Designing a minibinder against nexilin

The binder covers a surface of nexilin made up of a short helix, the loop leading into it and several neighbouring strands. Nonpolar and aromatic side chains lie there alongside charged ones.

Target sequence: MKSLFMPILSPKTPTIPVSLKQSLDSIYSRSGAPWFKKSLKNTSVVDGEPVRFTVKITGEPKPQVTWWFEGEMLQDSEDYQYIERGETYCLYLPETFPEDEGEYMCKAVNNRGTSASTCILTIESKS

Starting binder: GEPLEIEVELPDGRIKQIKGPADLENLSDFSDEDLQALADLLVDIANKYGYVYFDSPEEREKHKQSILEYLRSRQ

In silico complex, binder last:
């Protein structure tokens, strides 16, 4: 009897309608649950070149953020730099190697919930 | 036309459109079952567009309950 649906302008469009995004922003901001205003994106870099992963995360209280590679939480290392400014969080690899190829995840946690964003880093061979 | 958001058919046959944040300020016409379905839909949309991702059904459920708690406050 009851029905809910979202009209689809294009079944394959990656772009969220502006008014729907505004509604989600309002709901999530008031719920306090963590969410990604800017998610990770798949990235490809040449072996030896740097890479920066950037996200924007909202949540109240401010979420705790961790970074993960291939299912393992990243720890302090000379190989990584963590940057935080306001709601923006970055994982920076000053120099990449073939073994850095794989799945990266940013996880955000507070007492209202947990959320994550993932991407694939591809390392291209030098010519 | 304006971007279409979400349409909910109420038990009495009326269609209520949720076009923006203002339409979420008063949900007194919604039953609790409607709010649960709306919460599920909102989480699914957020996941579809990459705003959230969950490693487990338990993480999704906790996230949904926070959304549902807010929606119930507008009922």
């Amino acid at each position: 009897m009851k029905s809910l649906f979202m009209p689809i302008l294009s079944p394959k469009t990656p772009t969220i309608p502006v008014s729907l995004k505004q509604s989600l922003d309002s709901i999530y901001s008031r719920s306090g649950a963590p969410w990604f205003k800017k998610s990770l994106k798949n990235t490809s870099v040449v072996d030896g070149e740097p890479v920066r992963f950037t996200v924007k995360i909202t949540g109240e209280p401010k979420p705790q953020v961790t970074w993960w590679f291939e299912g393992e939480m990243l720890q302090d290392s000379e190989d990584y730099q963590y940057i935080e400014r306001g709601e923006t969080y970055c994982l920076y690899l000053p120099e990449t190697f073939p073994e850095d190829e794989g799945e990266y995840m940013c996880k955000a946690v507070n007492n209202r919930g947990t959320s994550a964003s993932t991407c694939i880093l591809t390392i291209e061979s030098k010519s | 036309g304006e971007p279409l958001e979400i349409e909910v058919e109420l038990p009495d046959g009326r269609i209520k459109q949720i076009k923006g944040p203002a339409d979420l300020e008063n949900l007194s016409d919604f039953s609790d079952e409607d709010l649960q379905a709306l919460a599920d839909l909102l989480v699914d949309i957020a996941n579809k567009y990459g705003y959230v991702y969950f490693d487990s059904p338990e993480e999704r459920e906790k996230h949904k309950q926070s959304i549902l708690e807010y929606l119930r406050s507008r009922q």

All structures and binding outcomes here come from computation, not measurement. Each step changes the parent, the best design so far. Changes always refer to binder residues.

The first step is Pro11Asp+Asp34Trp, at loop and helix positions that only graze the target's Lys2. The mutant should bind far less avidly than the parent. It has no reliable modelled placement, and such slight contacts do not explain why.

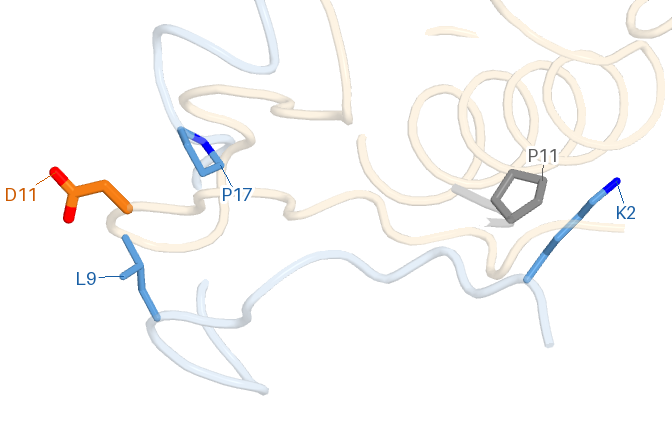
Pro11Asp on the parent's pose near target Lys2, Leu9 and Pro17, with the old side chain gray, the new one orange and target residues blue. Only one of the repeated predictions is pictured each time, with dashes for its possible hydrogen bonds; the text counts only contacts that most of the models share.

Next comes Glu5Arg+His63Phe+Ser66Lys. Glu5 brushes target Pro7, while in the binder's second helix His63 hydrogen-bonds to target Tyr28 and Ser66 to the backbone of target Arg112. The short version: likely much worse binding. The complex is unresolved, but phenylalanine cannot make that hydrogen bond, and lysine may be repelled by Arg112.

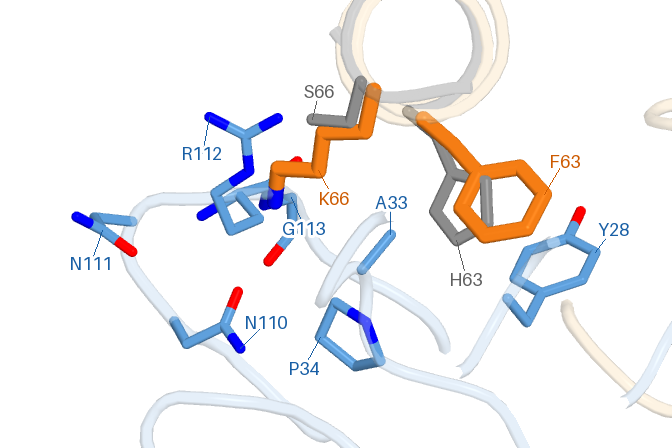
His63Phe and Ser66Lys on the parent's pose, near target Tyr28, Ala33 and Arg112.

In Val43Lys+Glu59His, the first-helix valine grazes target Tyr28, and the second-helix glutamate forms a salt bridge with target Lys107 and rests against Thr114. As a result of these changes, predicted affinity falls sharply. No dependable pose emerges; losing the negative charge opposite Lys107 may contribute.

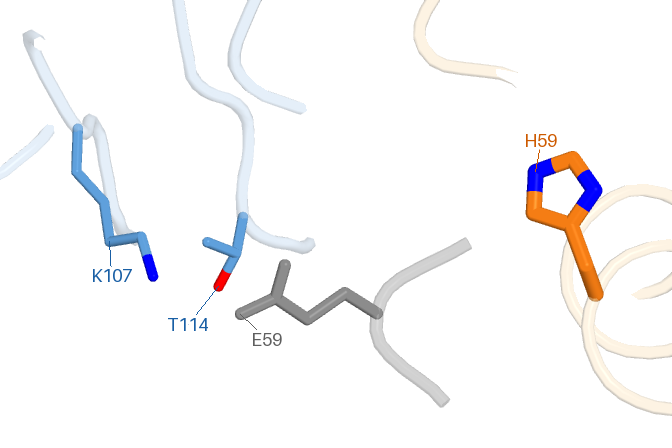
Glu59His on the parent's pose, beside target Lys107 and Thr114.

Glu5His+Lys62Arg alters the peripheral Glu5 and a second-helix lysine lying against target Arg112 and Gly113. Swapping these in should leave a weaker binder. Its placement is uncertain, though arginine keeps a possibly unwelcome positive charge beside Arg112.

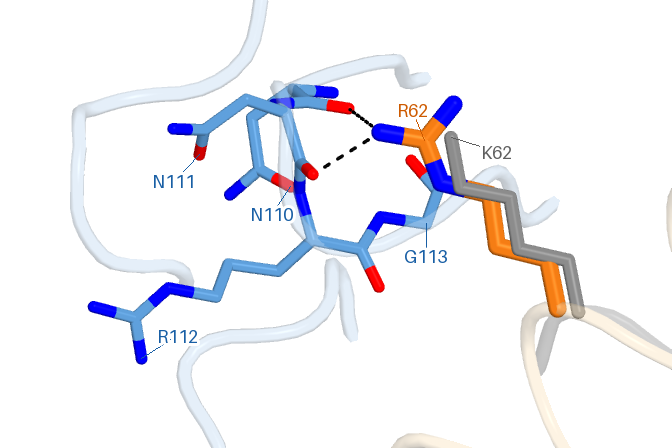
Lys62Arg near target Arg112 and Gly113.

Val43Leu changes only the valine at the fringe of target Tyr28. The takeaway: predicted binding deteriorates. There is no trustworthy pose to explain it, but this helix position may be sensitive to side-chain shape.

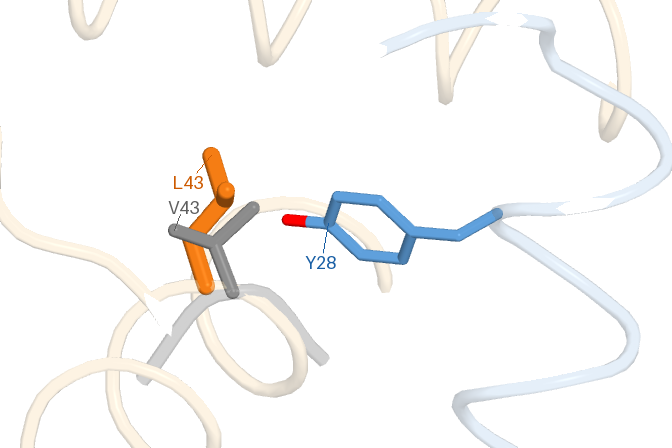
Val43Leu beside target Tyr28.

Ala37Glu+Val43Ala shrinks that valine and charges a first-helix position with no lasting target contact. This mutant should bind far less avidly than the parent. It cannot be placed reliably, and the cause is unclear, although neither a smaller nor a larger residue has helped at 43.

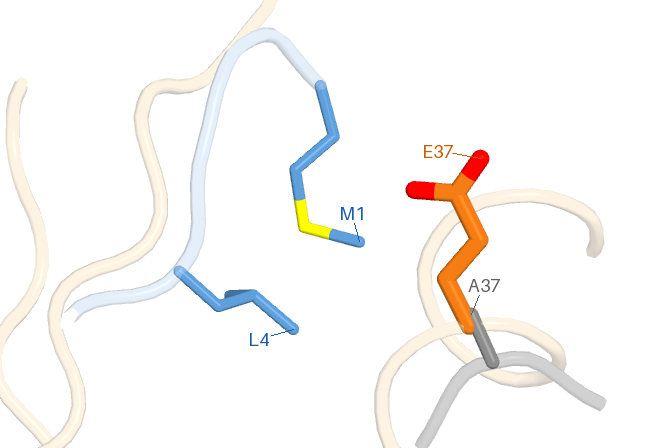
Ala37Glu near target Met1 and Leu4.

Leu24Gln+Ser66Asp replaces a loop leucine resting on target Ser23 and Ile27, plus the serine bonded to target Arg112's backbone. In short, binding is likely worse. The pose is uncertain; glutamine plausibly suits Ile27 poorly, and any attraction between aspartate and Arg112 fails to compensate.

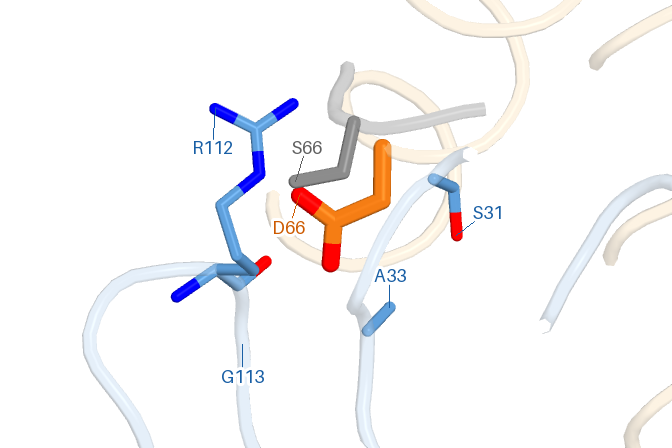
Ser66Asp on the parent's pose, near target Ser31, Ala33 and Arg112.

Pro3Ala+Glu59Arg changes a loop proline skimming target Pro17 and the glutamate paired with target Lys107. Computed affinity drops steeply as a result. No firm pose is found, but arginine would turn an attraction to Lys107 into a repulsion.

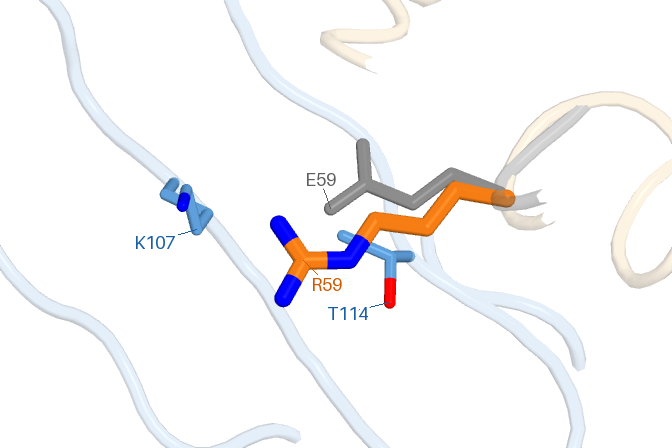
Glu59Arg beside target Lys107 and Thr114.

Glu7Lys reverses a charge on the binder's first strand, in slight contact with target Phe5. The swap is expected to leave a weaker binder. The lysine instead brushes target Ser3 and Leu4, a shift too small to explain the loss.

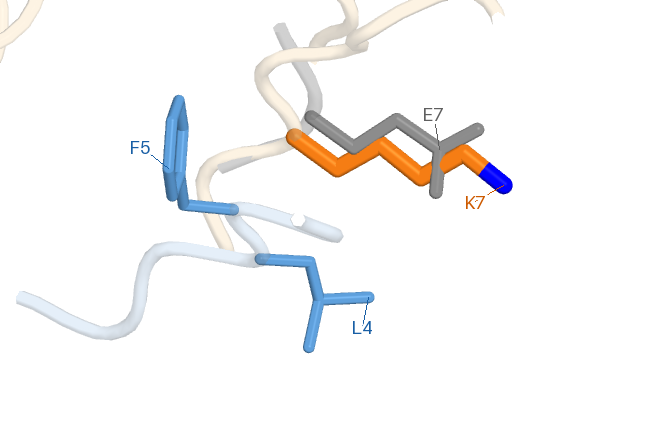
Glu7Lys near target Leu4 and Phe5.

Now take Leu4Met+Ala46Gly+Asp55Asn. Leu4, in a loop, has no persistent target contact; Ala46, in the first helix, sits against target Tyr28; and the loop residue Asp55 forms a salt bridge with target Lys107. The takeaway: modelled binding improves, and this becomes the parent. Met4 reaches target Pro17, Gly46 scarcely meets Tyr28, and Asn55 gives up the bridge. The binder's His63 loses its hydrogen bond to Tyr28, but its Leu42 backbone gains one, and its Tyr51 bonds to target Asp25. Removing alanine's methyl group may let Tyr28 settle against the helix backbone, though no single change can be credited.

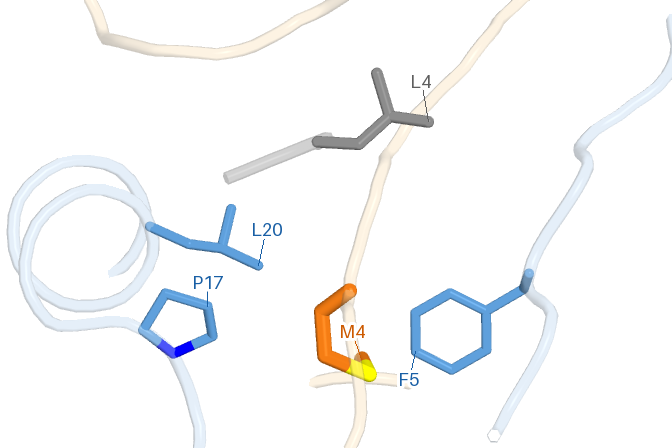
Leu4Met near target Phe5, Pro17 and Leu20, with the old binder laid onto the new pose.

Lys62Gln neutralizes the lysine lying along target Arg112 and Gly113. The mutant should bind more avidly than the parent, and it is carried forward. Glutamine keeps those contacts, while the binder's Met4 gains a backbone hydrogen bond to target Ser19. Relief of repulsion from Arg112 is the likely reason, consistent with the earlier arginine variant.

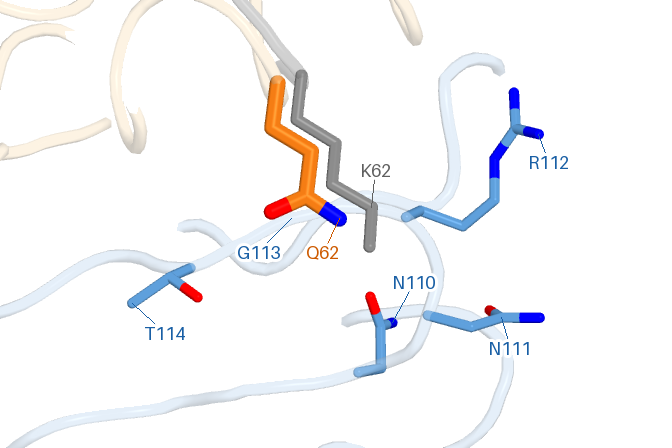
Lys62Gln beside target Arg112, Gly113 and Thr114.

Pro21Val+Tyr51Trp changes two loop residues. Pro21 rests on target Gln22, Ser23 and Ser26. Tyr51 nestles among target Leu24, Tyr28 and Trp35, hydrogen-bonds to Asp25 and the Lys21 backbone, and pairs backbones with Phe36. The short version: likely much worse binding. The pose shifts, Val21 meets target Ile27, and Trp51 keeps the backbone pairing but loses the other hydrogen bonds. A bulkier ring without a hydroxyl probably fits poorly, though valine may share the blame.

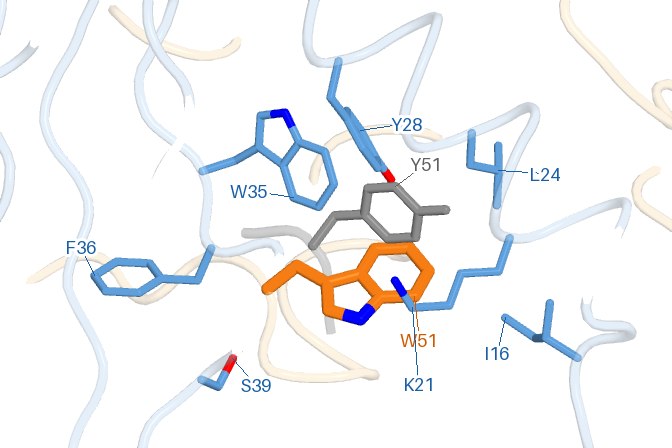
Tyr51Trp among target Lys21, Leu24, Tyr28, Trp35 and Phe36.

Gly46Ala+Asn55Asp restores two starting residues, where glycine grazes target Tyr28 and asparagine grazes target Met105 and Ala116. As a result, predicted affinity decreases greatly. Alanine again presses on Tyr28 and aspartate regains the Lys107 bridge, but the binder's Leu42 and Tyr51 lose their hold on Tyr28. So at least one of Gly46 and Asn55 matters, perhaps by letting that ring seat properly.

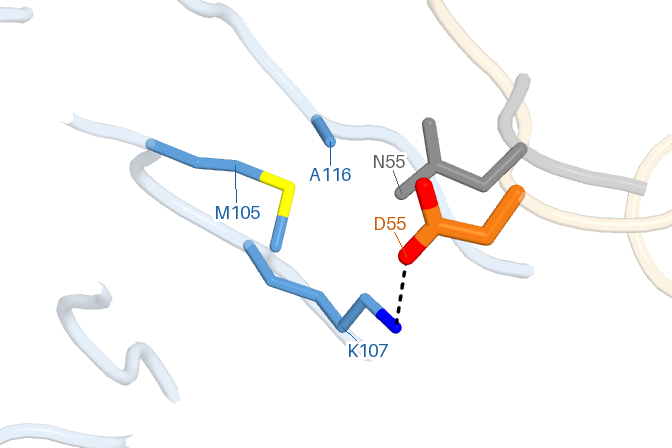
Asn55Asp near target Met105, Lys107 and Ala116.

Pro3Met+Glu59Ile revisits the proline near target Pro17 and the glutamate bridging to target Lys107. Swapping these in should leave a much weaker binder. The model finds no secure arrangement, and isoleucine offers no charge to match the lysine.

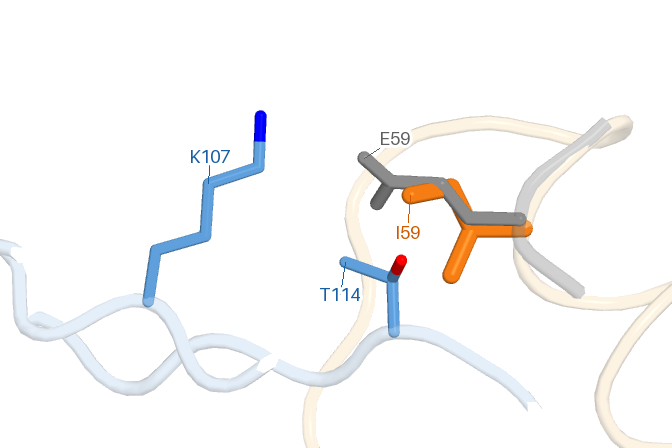
Glu59Ile on the parent's pose, beside target Lys107 and Thr114.

Glu59Pro changes only that glutamate, which touches target Lys107 and Thr114. The takeaway: computed binding deteriorates badly. Proline merely skims Thr114, and the binder's His63 loses contact with target Pro34. As in every replacement here, the acidic side chain is gone, which probably hurts; proline may also distort the helix.

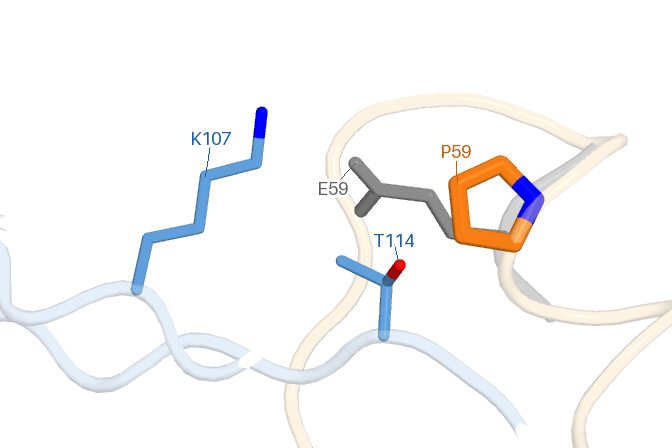
Glu59Pro beside target Lys107 and Thr114.

In Met4Leu+Tyr53Phe+His63Gln, Met4 contacts target Pro17 and Ser19. The loop residue Tyr53 hydrogen-bonds to target Ser39 through its side chain and to Ser115 and Ala116 through its backbone, while His63 lies against target Tyr28, Ala33 and Pro34. The mutant should bind about as well as the parent, which stays. Leu4 loses contact, Phe53 keeps the backbone bonds but not the one to Ser39, and Gln63 bonds to Pro34's backbone. Tyr53's hydroxyl seems dispensable, unless effects cancel. Binder Glu59's salt bridge also disappears, so that bridge may not be the glutamate's whole value.

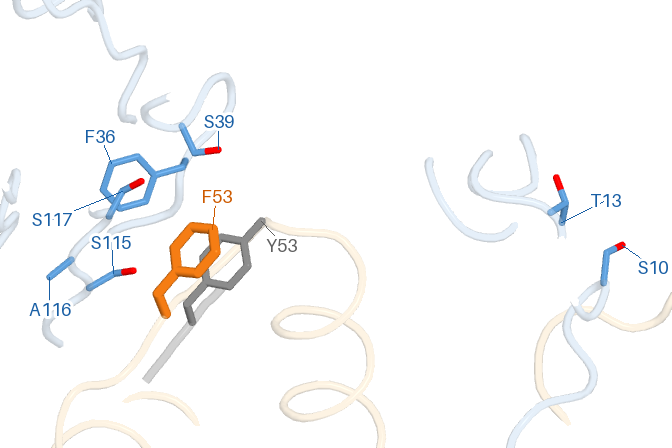
Tyr53Phe near target Phe36, Ser39, Ser115 and Ala116.

Lys48Phe+Ile67Met+Leu71Tyr alters three helix residues. Lys48 grazes target Pro14, Ile67 sits against target Ile27 and Tyr28, and Leu71 brushes Ile27. In short, binding is likely far worse. The placement is unreliable, so crowding around the target's helix is only a guess.

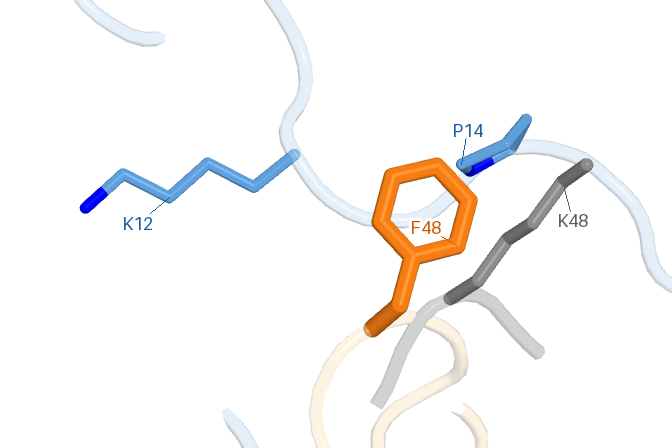
Lys48Phe near target Lys12 and Pro14.

Ile18Leu+Tyr49Ile changes a second-strand residue grazing target Ser23 and a first-helix tyrosine resting on target Pro14, Ile16 and Leu20. As a result, predicted affinity increases, making this the parent. Leu18 lightly touches target Leu20, and Ile49 skims target Pro14, Ile16 and Leu24. The binder's Met4 loses its contacts, but its Lys19 now pairs backbones with target Leu20. Removing the large ring may make room for that pairing, though Leu18 could contribute.

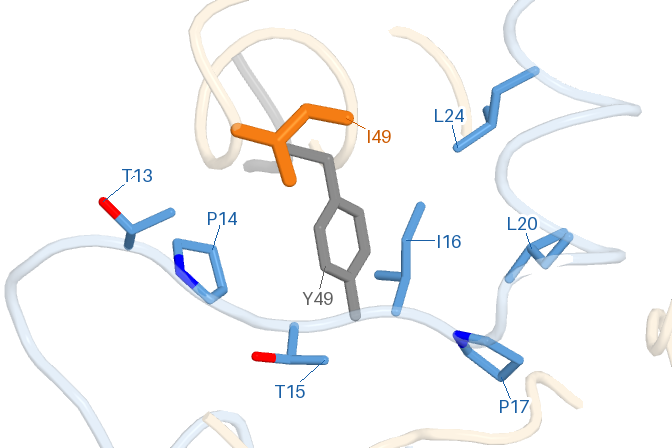
Tyr49Ile near target Pro14, Ile16, Leu20 and Leu24.

Gly46Ile+Ile49Phe+Phe54Arg changes the glycine beside target Tyr28, the isoleucine near target Pro14, Ile16 and Leu24, and a loop phenylalanine brushing target Thr114. The swap should leave a far weaker binder. No credible pose results; bulk at 46 and a ring back at 49 could both crowd the interface.

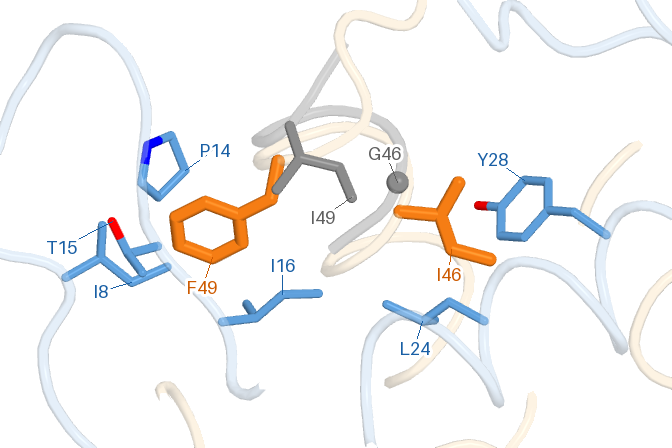
Ile49Phe and Gly46Ile on the parent's pose, near target Ile16, Leu24 and Tyr28.

The best design overall carries Leu4Met+Ile18Leu+Ala46Gly+Tyr49Ile+Asp55Asn+Lys62Gln. It is predicted to bind far better than the starting binder, with a confidently modelled interface.

Final binder: GEPMEIEVELPDGRIKQLKGPADLENLSDFSDEDLQALADLLVDIGNKIGYVYFNSPEEREQHKQSILEYLRSRQ

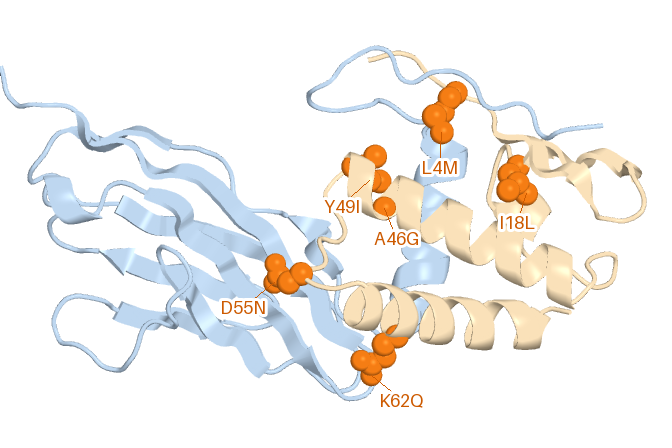
The final complex, with the target pale blue, the binder pale orange and side chains that differ from the start as orange spheres.

Against the target's helix, the predictions favor nonpolar side chains at binder positions 6, 24, 42, 45 and 67, covering target Leu20, Leu24, Ile27 and Tyr28. They favor tyrosine at 51 for its ring and hydroxyl, and backbone hydrogen bonds from binder residues 19, 51 and 53 to target Leu20, Phe36 and Ala116. Glycine at 46 with asparagine at 55, and leucine at 18 with isoleucine at 49, are favored as pairs whose members were never separated.

Facing target Lys107 and Arg112, the predictions favor glutamate at 59 and neutral glutamine at 62, with binder Ser66 and Glu69 holding Arg112. They argue against positive charge on this face and against replacing binder Val43 or Glu59, and more tentatively against bulk at 46, 49 or 51. More contact is not always better: some of the predicted gains come with a salt bridge or an aromatic contact given up.